Interviewer: The starting design is a 119-residue nanobody against a bacterial nitroreductase domain-containing protein.

Target: MTHPIVLSEAGAEYLKLPPPQTEGGMPLLTALLQRRSTRHFAARNLDDTLLSSLLWAAFGVNRPGTGLRTAPSTRNWQEIDLYAALRDGLYVLEPADWRLRLVVGADLRAATGLQDYVAEAPLNLVYVSRLSRLDETDKPLRQFYTALDTGHISQNVYLFCAASGLATVARGLLDRRALATAMRLAPDQRVILAQSVGYPA

Starting design: QVQLQESGGGLVQPGGSLRLSCAASGFTFSKYVMYWVRQAPEKGLEWVSTIYGDGQTTYYKDSVKGRFTVSRDNAKNTLYLQMNSLKPEDAAQYYCAREDYERWWDLYRGQGTQVTVSS

Co-folded model of the target and the binder:
């Protein structure tokens, strides 16, 4: 990582992301043929443009006039926030300004899963649902829809990685309470899924 | 309520064996994927093994493959971990665990059982 941290007037620390590459790439059917779960990662960091392009695939606004995104969500809740656990900190993506806001200034990658490869991946994405954005009151339906919405985003990450020579695996086996505490999540936030990303070992 | 109670830990020398047990109650045991996880002092939880409800589909972390065997007896609501060729790096508090689908997939785990490996 990569860009200098920038302070806002309120003292929040940010990393600005370079513009993502949204043209070119691999034909979709080739990416589908190559998509797989890979659980071994090289120590190599992602460069900023690759990171930005990955995050755009997951979370990008592809219809600027309406704010609609590359991945759909139930009733357009857009309830999932995307956190990035990097070697130098835990960040949350702010898509309106296309930047990463520092949340915790420590390496939380090992906390994002129980598997040994988690700490070796240079990036661990954590998908967090903000329950206050859901207009559904039935708890089983809220859990169901937010899981589906997370899955759409996660699959975009899988396809981007296949197209870019990156390795990735989504992980559901999490110590969600310990992780939520380490991430300083609010009471209305829930960890749904994590996903490791890196170069194949 | 959901209860998991681990037992069978103890002190062994390197190369020794232990068999851990986990008594389960408060849920339909055979319908749940079960896990063994462990925690060494001042470290986070570490996944060790997975076994599906059928008792046949199993997965292991690489460093324990060939040394550890997970099994279950669905009639007795009991999960097992046979640990052979124990190494100092295997020393940890061991827990059996399952996911809590009603609490946003949080882990249920017991109080654990201690495995100590020393020469």
């Amino acid at each position: 990582m990569t860009h200098p941290i920038v302070l806002s007037e309120a003292g929040a620390e940010y990393l600005k992301l370079p513009p993502p590459q949204t043209e070119g790439g691999m034909p979709l059917l080739t990416a589908l043929l190559q998509r797989r779960s890979t659980r071994h990662f090289a120590a190599r960091n992602l460069d900023d443009t690759l990171l930005s392009s990955l995050l755009w695939a997951a979370f990008g606004v592809n219809r600027p006039g309406t704010g609609l995104r590359t991945a759909p969500s139930t009733r357009n809740w857009q309830e999932i926030d995307l956190y990035a656990a990097l070697r130098d900190g835990l960040y949350v993506l702010e898509p309106a300004d296309w930047r990463l806001r520092l949340v915790v200034g420590a390496d939380l990658r090992a906390a994002t899963g129980l598997q040994d490869y988690v700490a070796e991946a240079p990036l661990n994405l954590v998908y967090v649902s903000r329950l206050s954005r859901l207009d559904e009151t039935d708890k089983p339906l809220r859990q169901f829809y937010t899981a589906l919405d997370t899955g759409h985003i996660s699959q975009n990450v899988y396809l981007f990685c296949a197209a870019s020579g990156l390795a990735t695996v989504a992980r559901g086996l999490l110590d969600r309470r310990a992780l939520a505490t380490a991430m300083r999540l609010a009471p209305d936030q829930r960890v749904i899924l994590a996903q490791s990303v890196g170069y194949p070992a | 309520q959901v209860q998991l109670q681990e037992s069978g830990g103890g002190l062994v020398q390197p190369g020794g064996s232990l068999r851990l047990s986990c008594a389960a109650s408060g849920f339909t045991f055979s319908k749940y994927v079960m896990y063994w996880v462990r925690q060494a002092p001042e470290k986070g939880l570490e996944w060790v093994s997975t076994i599906y409800g059928d008792g046949q589909t199993t997965y292991y972390k690489d460093s324990v493959k060939g040394r550890f065997t997970v099994s279950r007896d669905n009639a007795k609501n009991t999960l097992y971990l046979q640990m052979n060729s124990l190494k100092p790096e295997d020393a940890a508090q061991y827990y059996c665990a399952r996911e809590d689908y009603e609490r946003w997939w949080d882990l249920y785990r017991g109080q654990g059982t201690q495995v100590t490996v020393s020469s």

How does it sit on the target?

Designer: Every structure and outcome here is a computed prediction, with no experimental measurement behind it. Numbering is sequential along each chain, not by an antibody scheme.

The binder's framework residues V37, L45 and W47 gather around target loop residue L114, while its Y35 and W47 lie against target L173. Binder K61 forms a salt bridge with target D116. In CDR3, W104 and W105 cover a patch of helix and strand around target Q143 and I192, and D106 pairs with target R177. This design is our first reference.

Interviewer: Binder E102, in CDR3, only grazes target Q143. Is it true, as a colleague thinks, that E102L binds more poorly than the reference?

Designer: Yes, predicted binding is far worse. The variant has no reliable placement on the target, and so slight an original contact doesn't explain the loss.

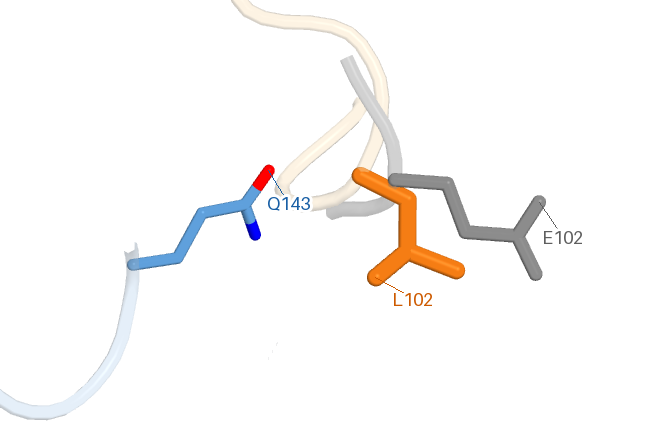
E102L laid onto the reference pose near target Q143, with the old side chain gray, the new one orange and the target blue. The close-ups each come from a single predicted structure, whose polar contacts are dashed; the text goes by what most predictions agree on, which may be fewer bonds.

Interviewer: Binder E99, also in CDR3, brushes target G172 and L173. Suppose someone swaps in E99S. Is that an upgrade?

Designer: Yes, a predicted upgrade, and it becomes the reference. Serine makes no lasting contact with the target, so the benefit probably comes from removing a charge beside a nonpolar stretch of loop.

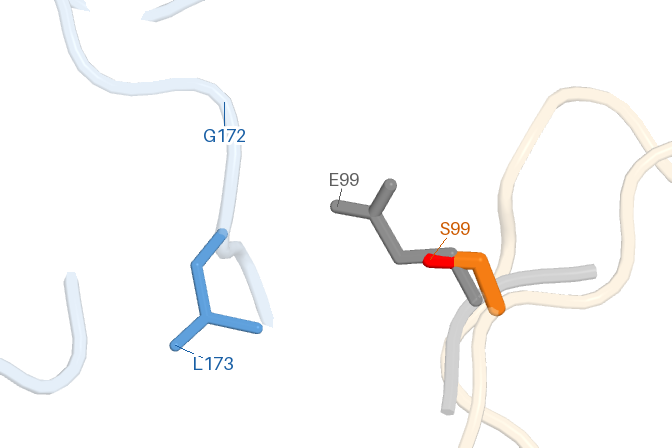
E99S with target G172 and L173.

Interviewer: Binder D106 has that salt bridge to target R177. Tell me whether D106W gains or loses affinity.

Designer: It loses a great deal of predicted affinity, and no convincing pose emerges. Tryptophan is bulky and neutral, so it presumably cannot replace the charge pairing.

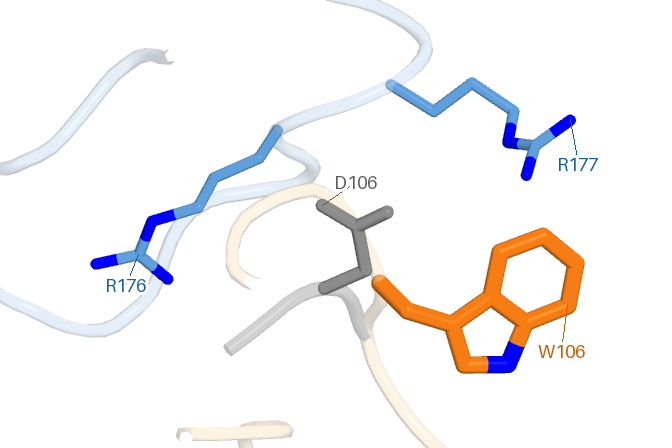
D106W with target R176 and R177.

Interviewer: In the current reference, binder E102 makes a backbone hydrogen bond to target K139. Does E102Y make the binder stick better?

Designer: No, modelled binding is much worse, and the placement is uncertain. Leucine and tyrosine both remove a negative charge, which may matter near a lysine, though a backbone bond alone doesn't establish that.

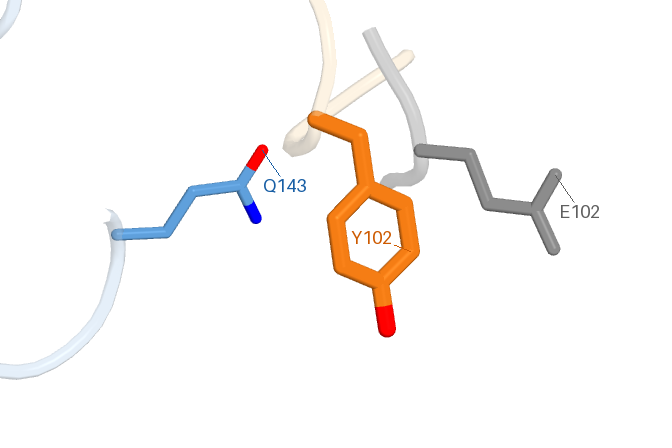
E102Y laid onto the reference pose, with target Q143.

Interviewer: Binder Y35, in CDR1, rests against target L173. If Y35I were adopted, would it be worth keeping?

Designer: No, computed binding declines steeply, leaving no dependable pose. Isoleucine is hydrophobic, but it may lack the reach and flat face that the ring offers the target leucine.

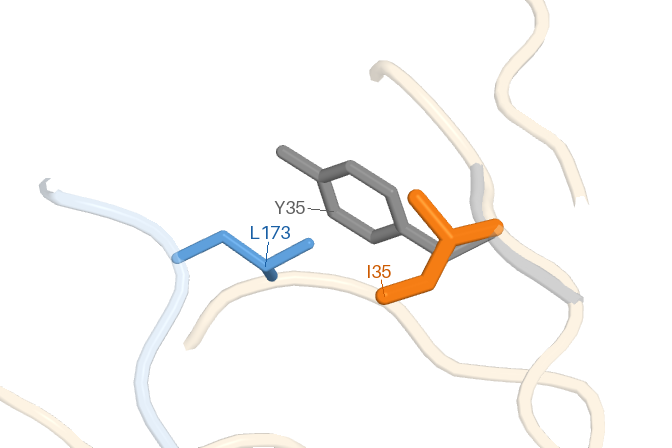
Y35I laid onto the reference pose, with target L173.

Interviewer: Binder W104 nestles among target L131, R142, Q143, T146, R190 and I192, with a backbone hydrogen bond to Q143. My colleague thinks W104S binds more poorly. Is that so?

Designer: Yes, far more poorly in the prediction, with no trustworthy arrangement of the complex. Serine probably leaves empty most of the space that the indole ring fills.

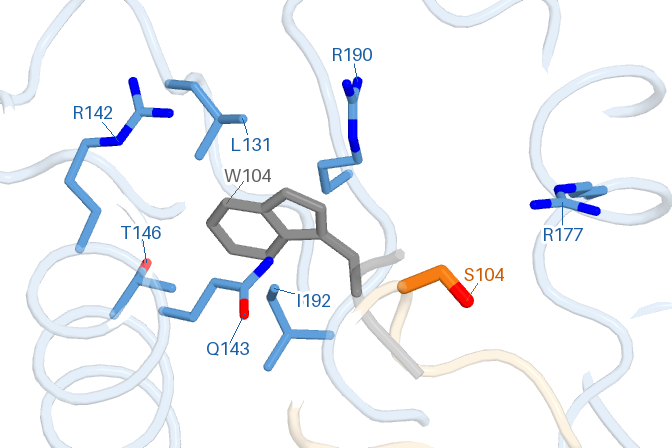
W104S with target L131, R142, Q143, T146, R177, R190 and I192.

Interviewer: Back at binder Y35 and its contact with target L173, would Y35V be an upgrade?

Designer: No, a large predicted downgrade, again without a reliable pose. Valine and isoleucine are both short and branched near the backbone, which suggests that hydrophobicity alone is not enough here.

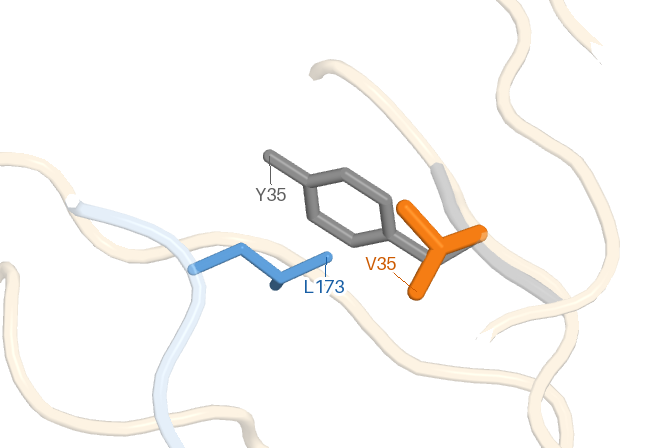
Y35V laid onto the reference pose, with target L173.

Interviewer: D106Y replaces the binder aspartate paired with target R177. Does it gain or lose affinity?

Designer: It is expected to lose heavily, and its position on the target is unresolved. Tyrosine can form hydrogen bonds, but like tryptophan it removes the charge and adds bulk. Either change could be responsible.

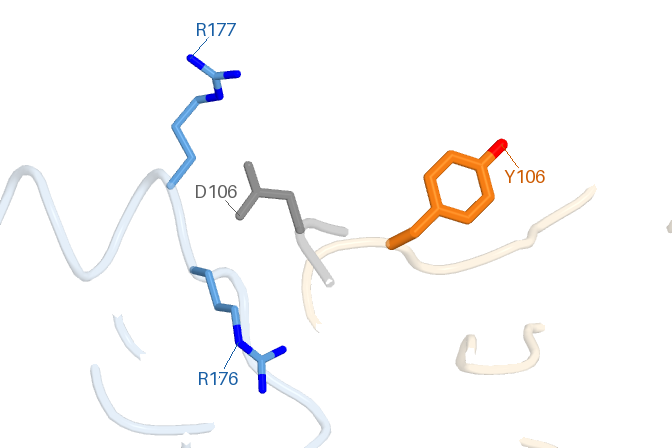
D106Y with target R176 and R177.

Interviewer: Binder R103 sits close to target R177, another positive residue. Does R103N help the binder stick?

Designer: Yes, it improves predicted binding and joins E99S in the reference. N103 forms a hydrogen bond to target K139, and binder W104 now also leans on that lysine. Relief of charge repulsion and the new contacts probably both contribute.

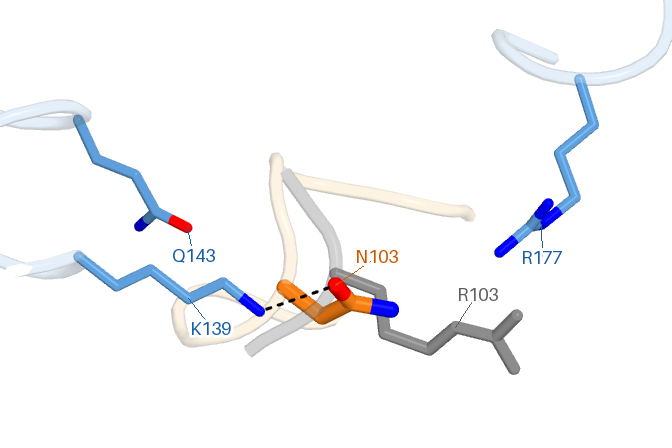
R103N with target K139, Q143 and R177.

Interviewer: Binder W105 lies against target Q143, A147, R176 and I192, with a backbone hydrogen bond to R176. Would W105Q be worth keeping?

Designer: No, modelled binding falls sharply, and the variant finds no clear placement. A flexible, polar glutamine is unlikely to cover the target's alanine and isoleucine as a broad ring does.

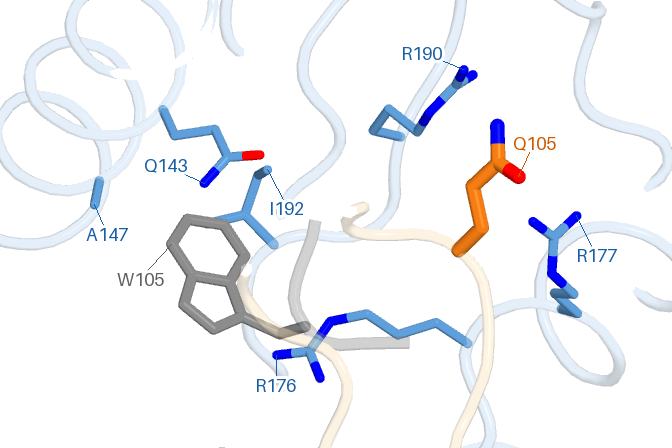
W105Q laid onto the reference pose, with target Q143, A147, R176, R177, R190 and I192.

Interviewer: Binder S99 has no persistent contact with the target. Is my colleague right that S99L binds more poorly than the reference?

Designer: No, it is predicted to bind more strongly, so the reference now carries L99 and N103. Leucine lightly touches target G172, L173, L174 and R176. It seems to fill space beside that loop without bringing back glutamate's charge, which fits the order of leucine over serine over glutamate.

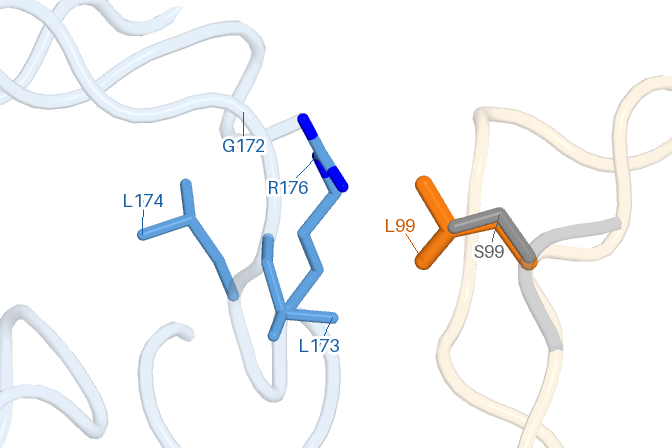
S99L with target G172, L173, L174 and R176.

Interviewer: Binder W104 still occupies its broad patch, which now includes target K139. Suppose someone swaps in W104N. Is that an upgrade?

Designer: No, the computed result is a severe downgrade. Asparagine keeps only the packing against target R190. A hydrogen bond appears between binder D62 and target H40, but evidently doesn't compensate. As with serine, a small polar side chain seems unable to fill the site.

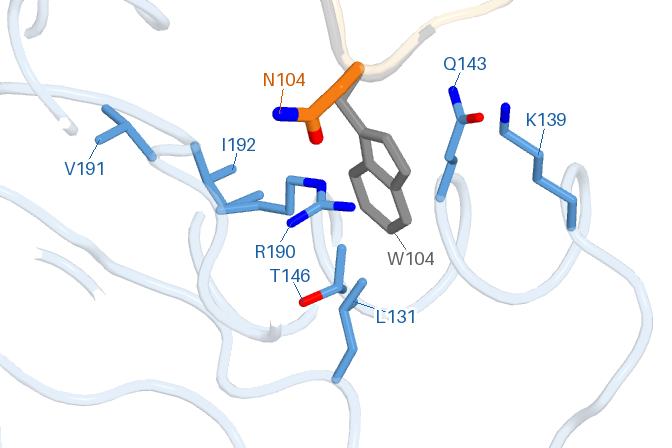
W104N with target L131, K139, Q143, T146, R190, V191 and I192.

Interviewer: Binder L107, in CDR3, sits against target D175. Tell me whether L107N gains or loses affinity.

Designer: Predicted affinity drops a long way, and there is no credible pose. A polar group might seem suited to a neighbouring aspartate, but leucine's shape and nonpolar packing may matter more.

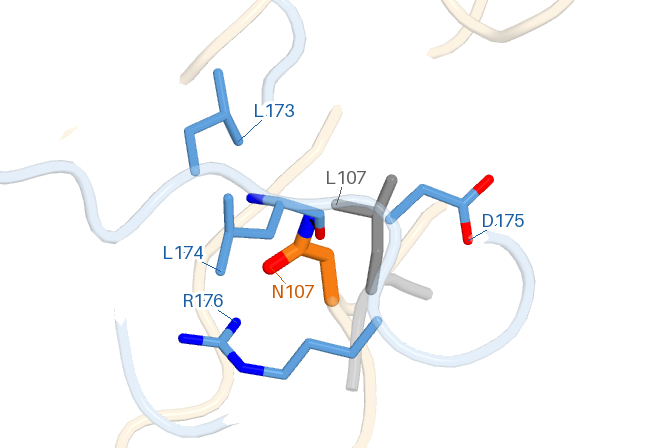
L107N with target L173, L174, D175 and R176.

Interviewer: Binder Y101, in CDR3, has a backbone hydrogen bond to target Q143. Does Y101F make it stick better?

Designer: No, modelled binding stays roughly where it is, and the reference keeps tyrosine. Phenylalanine preserves the backbone bond, so the hydroxyl appears to add little.

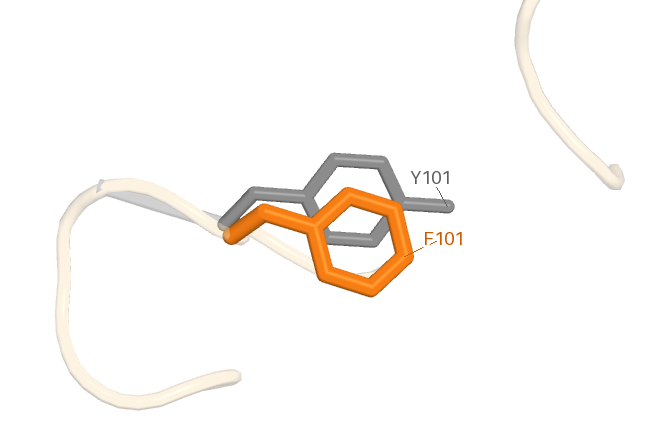
Y101F, with no target residue near enough to be drawn.

Interviewer: L107R changes the binder leucine resting on target D175. If adopted, would it be worth keeping?

Designer: No, predicted binding declines greatly, with no dependable pose to show a salt bridge to D175. Both replacements here give up a hydrophobic side chain, which is the likely common cost. Arginine might also be repelled by target R176 and R177.

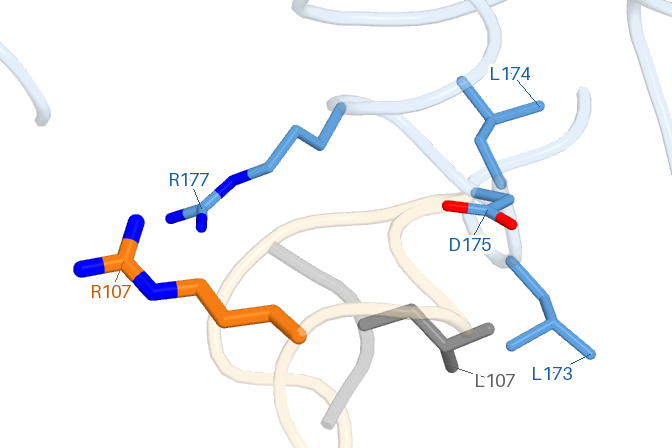
L107R laid onto the reference pose, with target L173, L174, D175 and R177.

Interviewer: Which design comes out best overall?

Designer: The one carrying E99L/R103N relative to the start. It is predicted to bind far better than the starting design, and its interface is modelled with confidence.

Final design: QVQLQESGGGLVQPGGSLRLSCAASGFTFSKYVMYWVRQAPEKGLEWVSTIYGDGQTTYYKDSVKGRFTVSRDNAKNTLYLQMNSLKPEDAAQYYCARLDYENWWDLYRGQGTQVTVSS

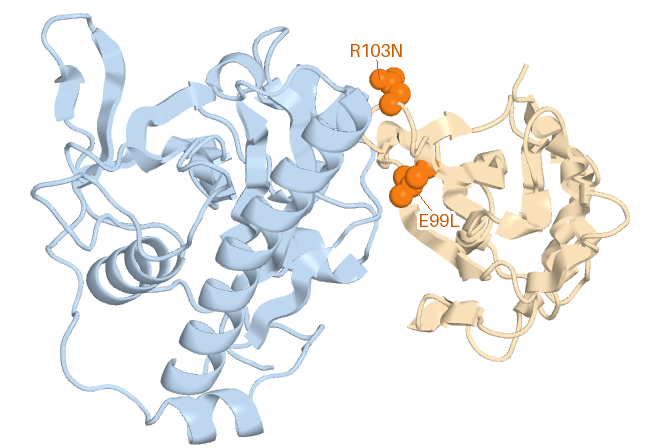
The whole final complex, with the target pale blue, the binder pale orange and the side chains of E99L/R103N as orange spheres.

Interviewer: So what does this target want from a binder?

Designer: The predictions favor large aromatic side chains at the core: binder W104 and W105 over the patch around target Q143 and I192, and binder Y35 against target L173. The binder's V37, L45 and W47 around target L114, and its K61 paired with target D116, persist in the final design, though no variant tests them.

Around that core, the target presents positive charges at K139, R176 and R177. The predictions favor keeping the binder's acidic D106 and E102, although the role of E102 is less clear, with a neutral hydrogen-bonding asparagine at 103. Leucine suits binder positions 99 and 107, along the target loop from G172 to D175, and binder position 101 accepts tyrosine or phenylalanine.

They argue against shrinking the binder's core aromatics, trading its acids at 102 and 106 for bulky neutral residues, or making 107 polar or charged. They also disfavor glutamate at binder position 99, and arginine at 103 beside target R177.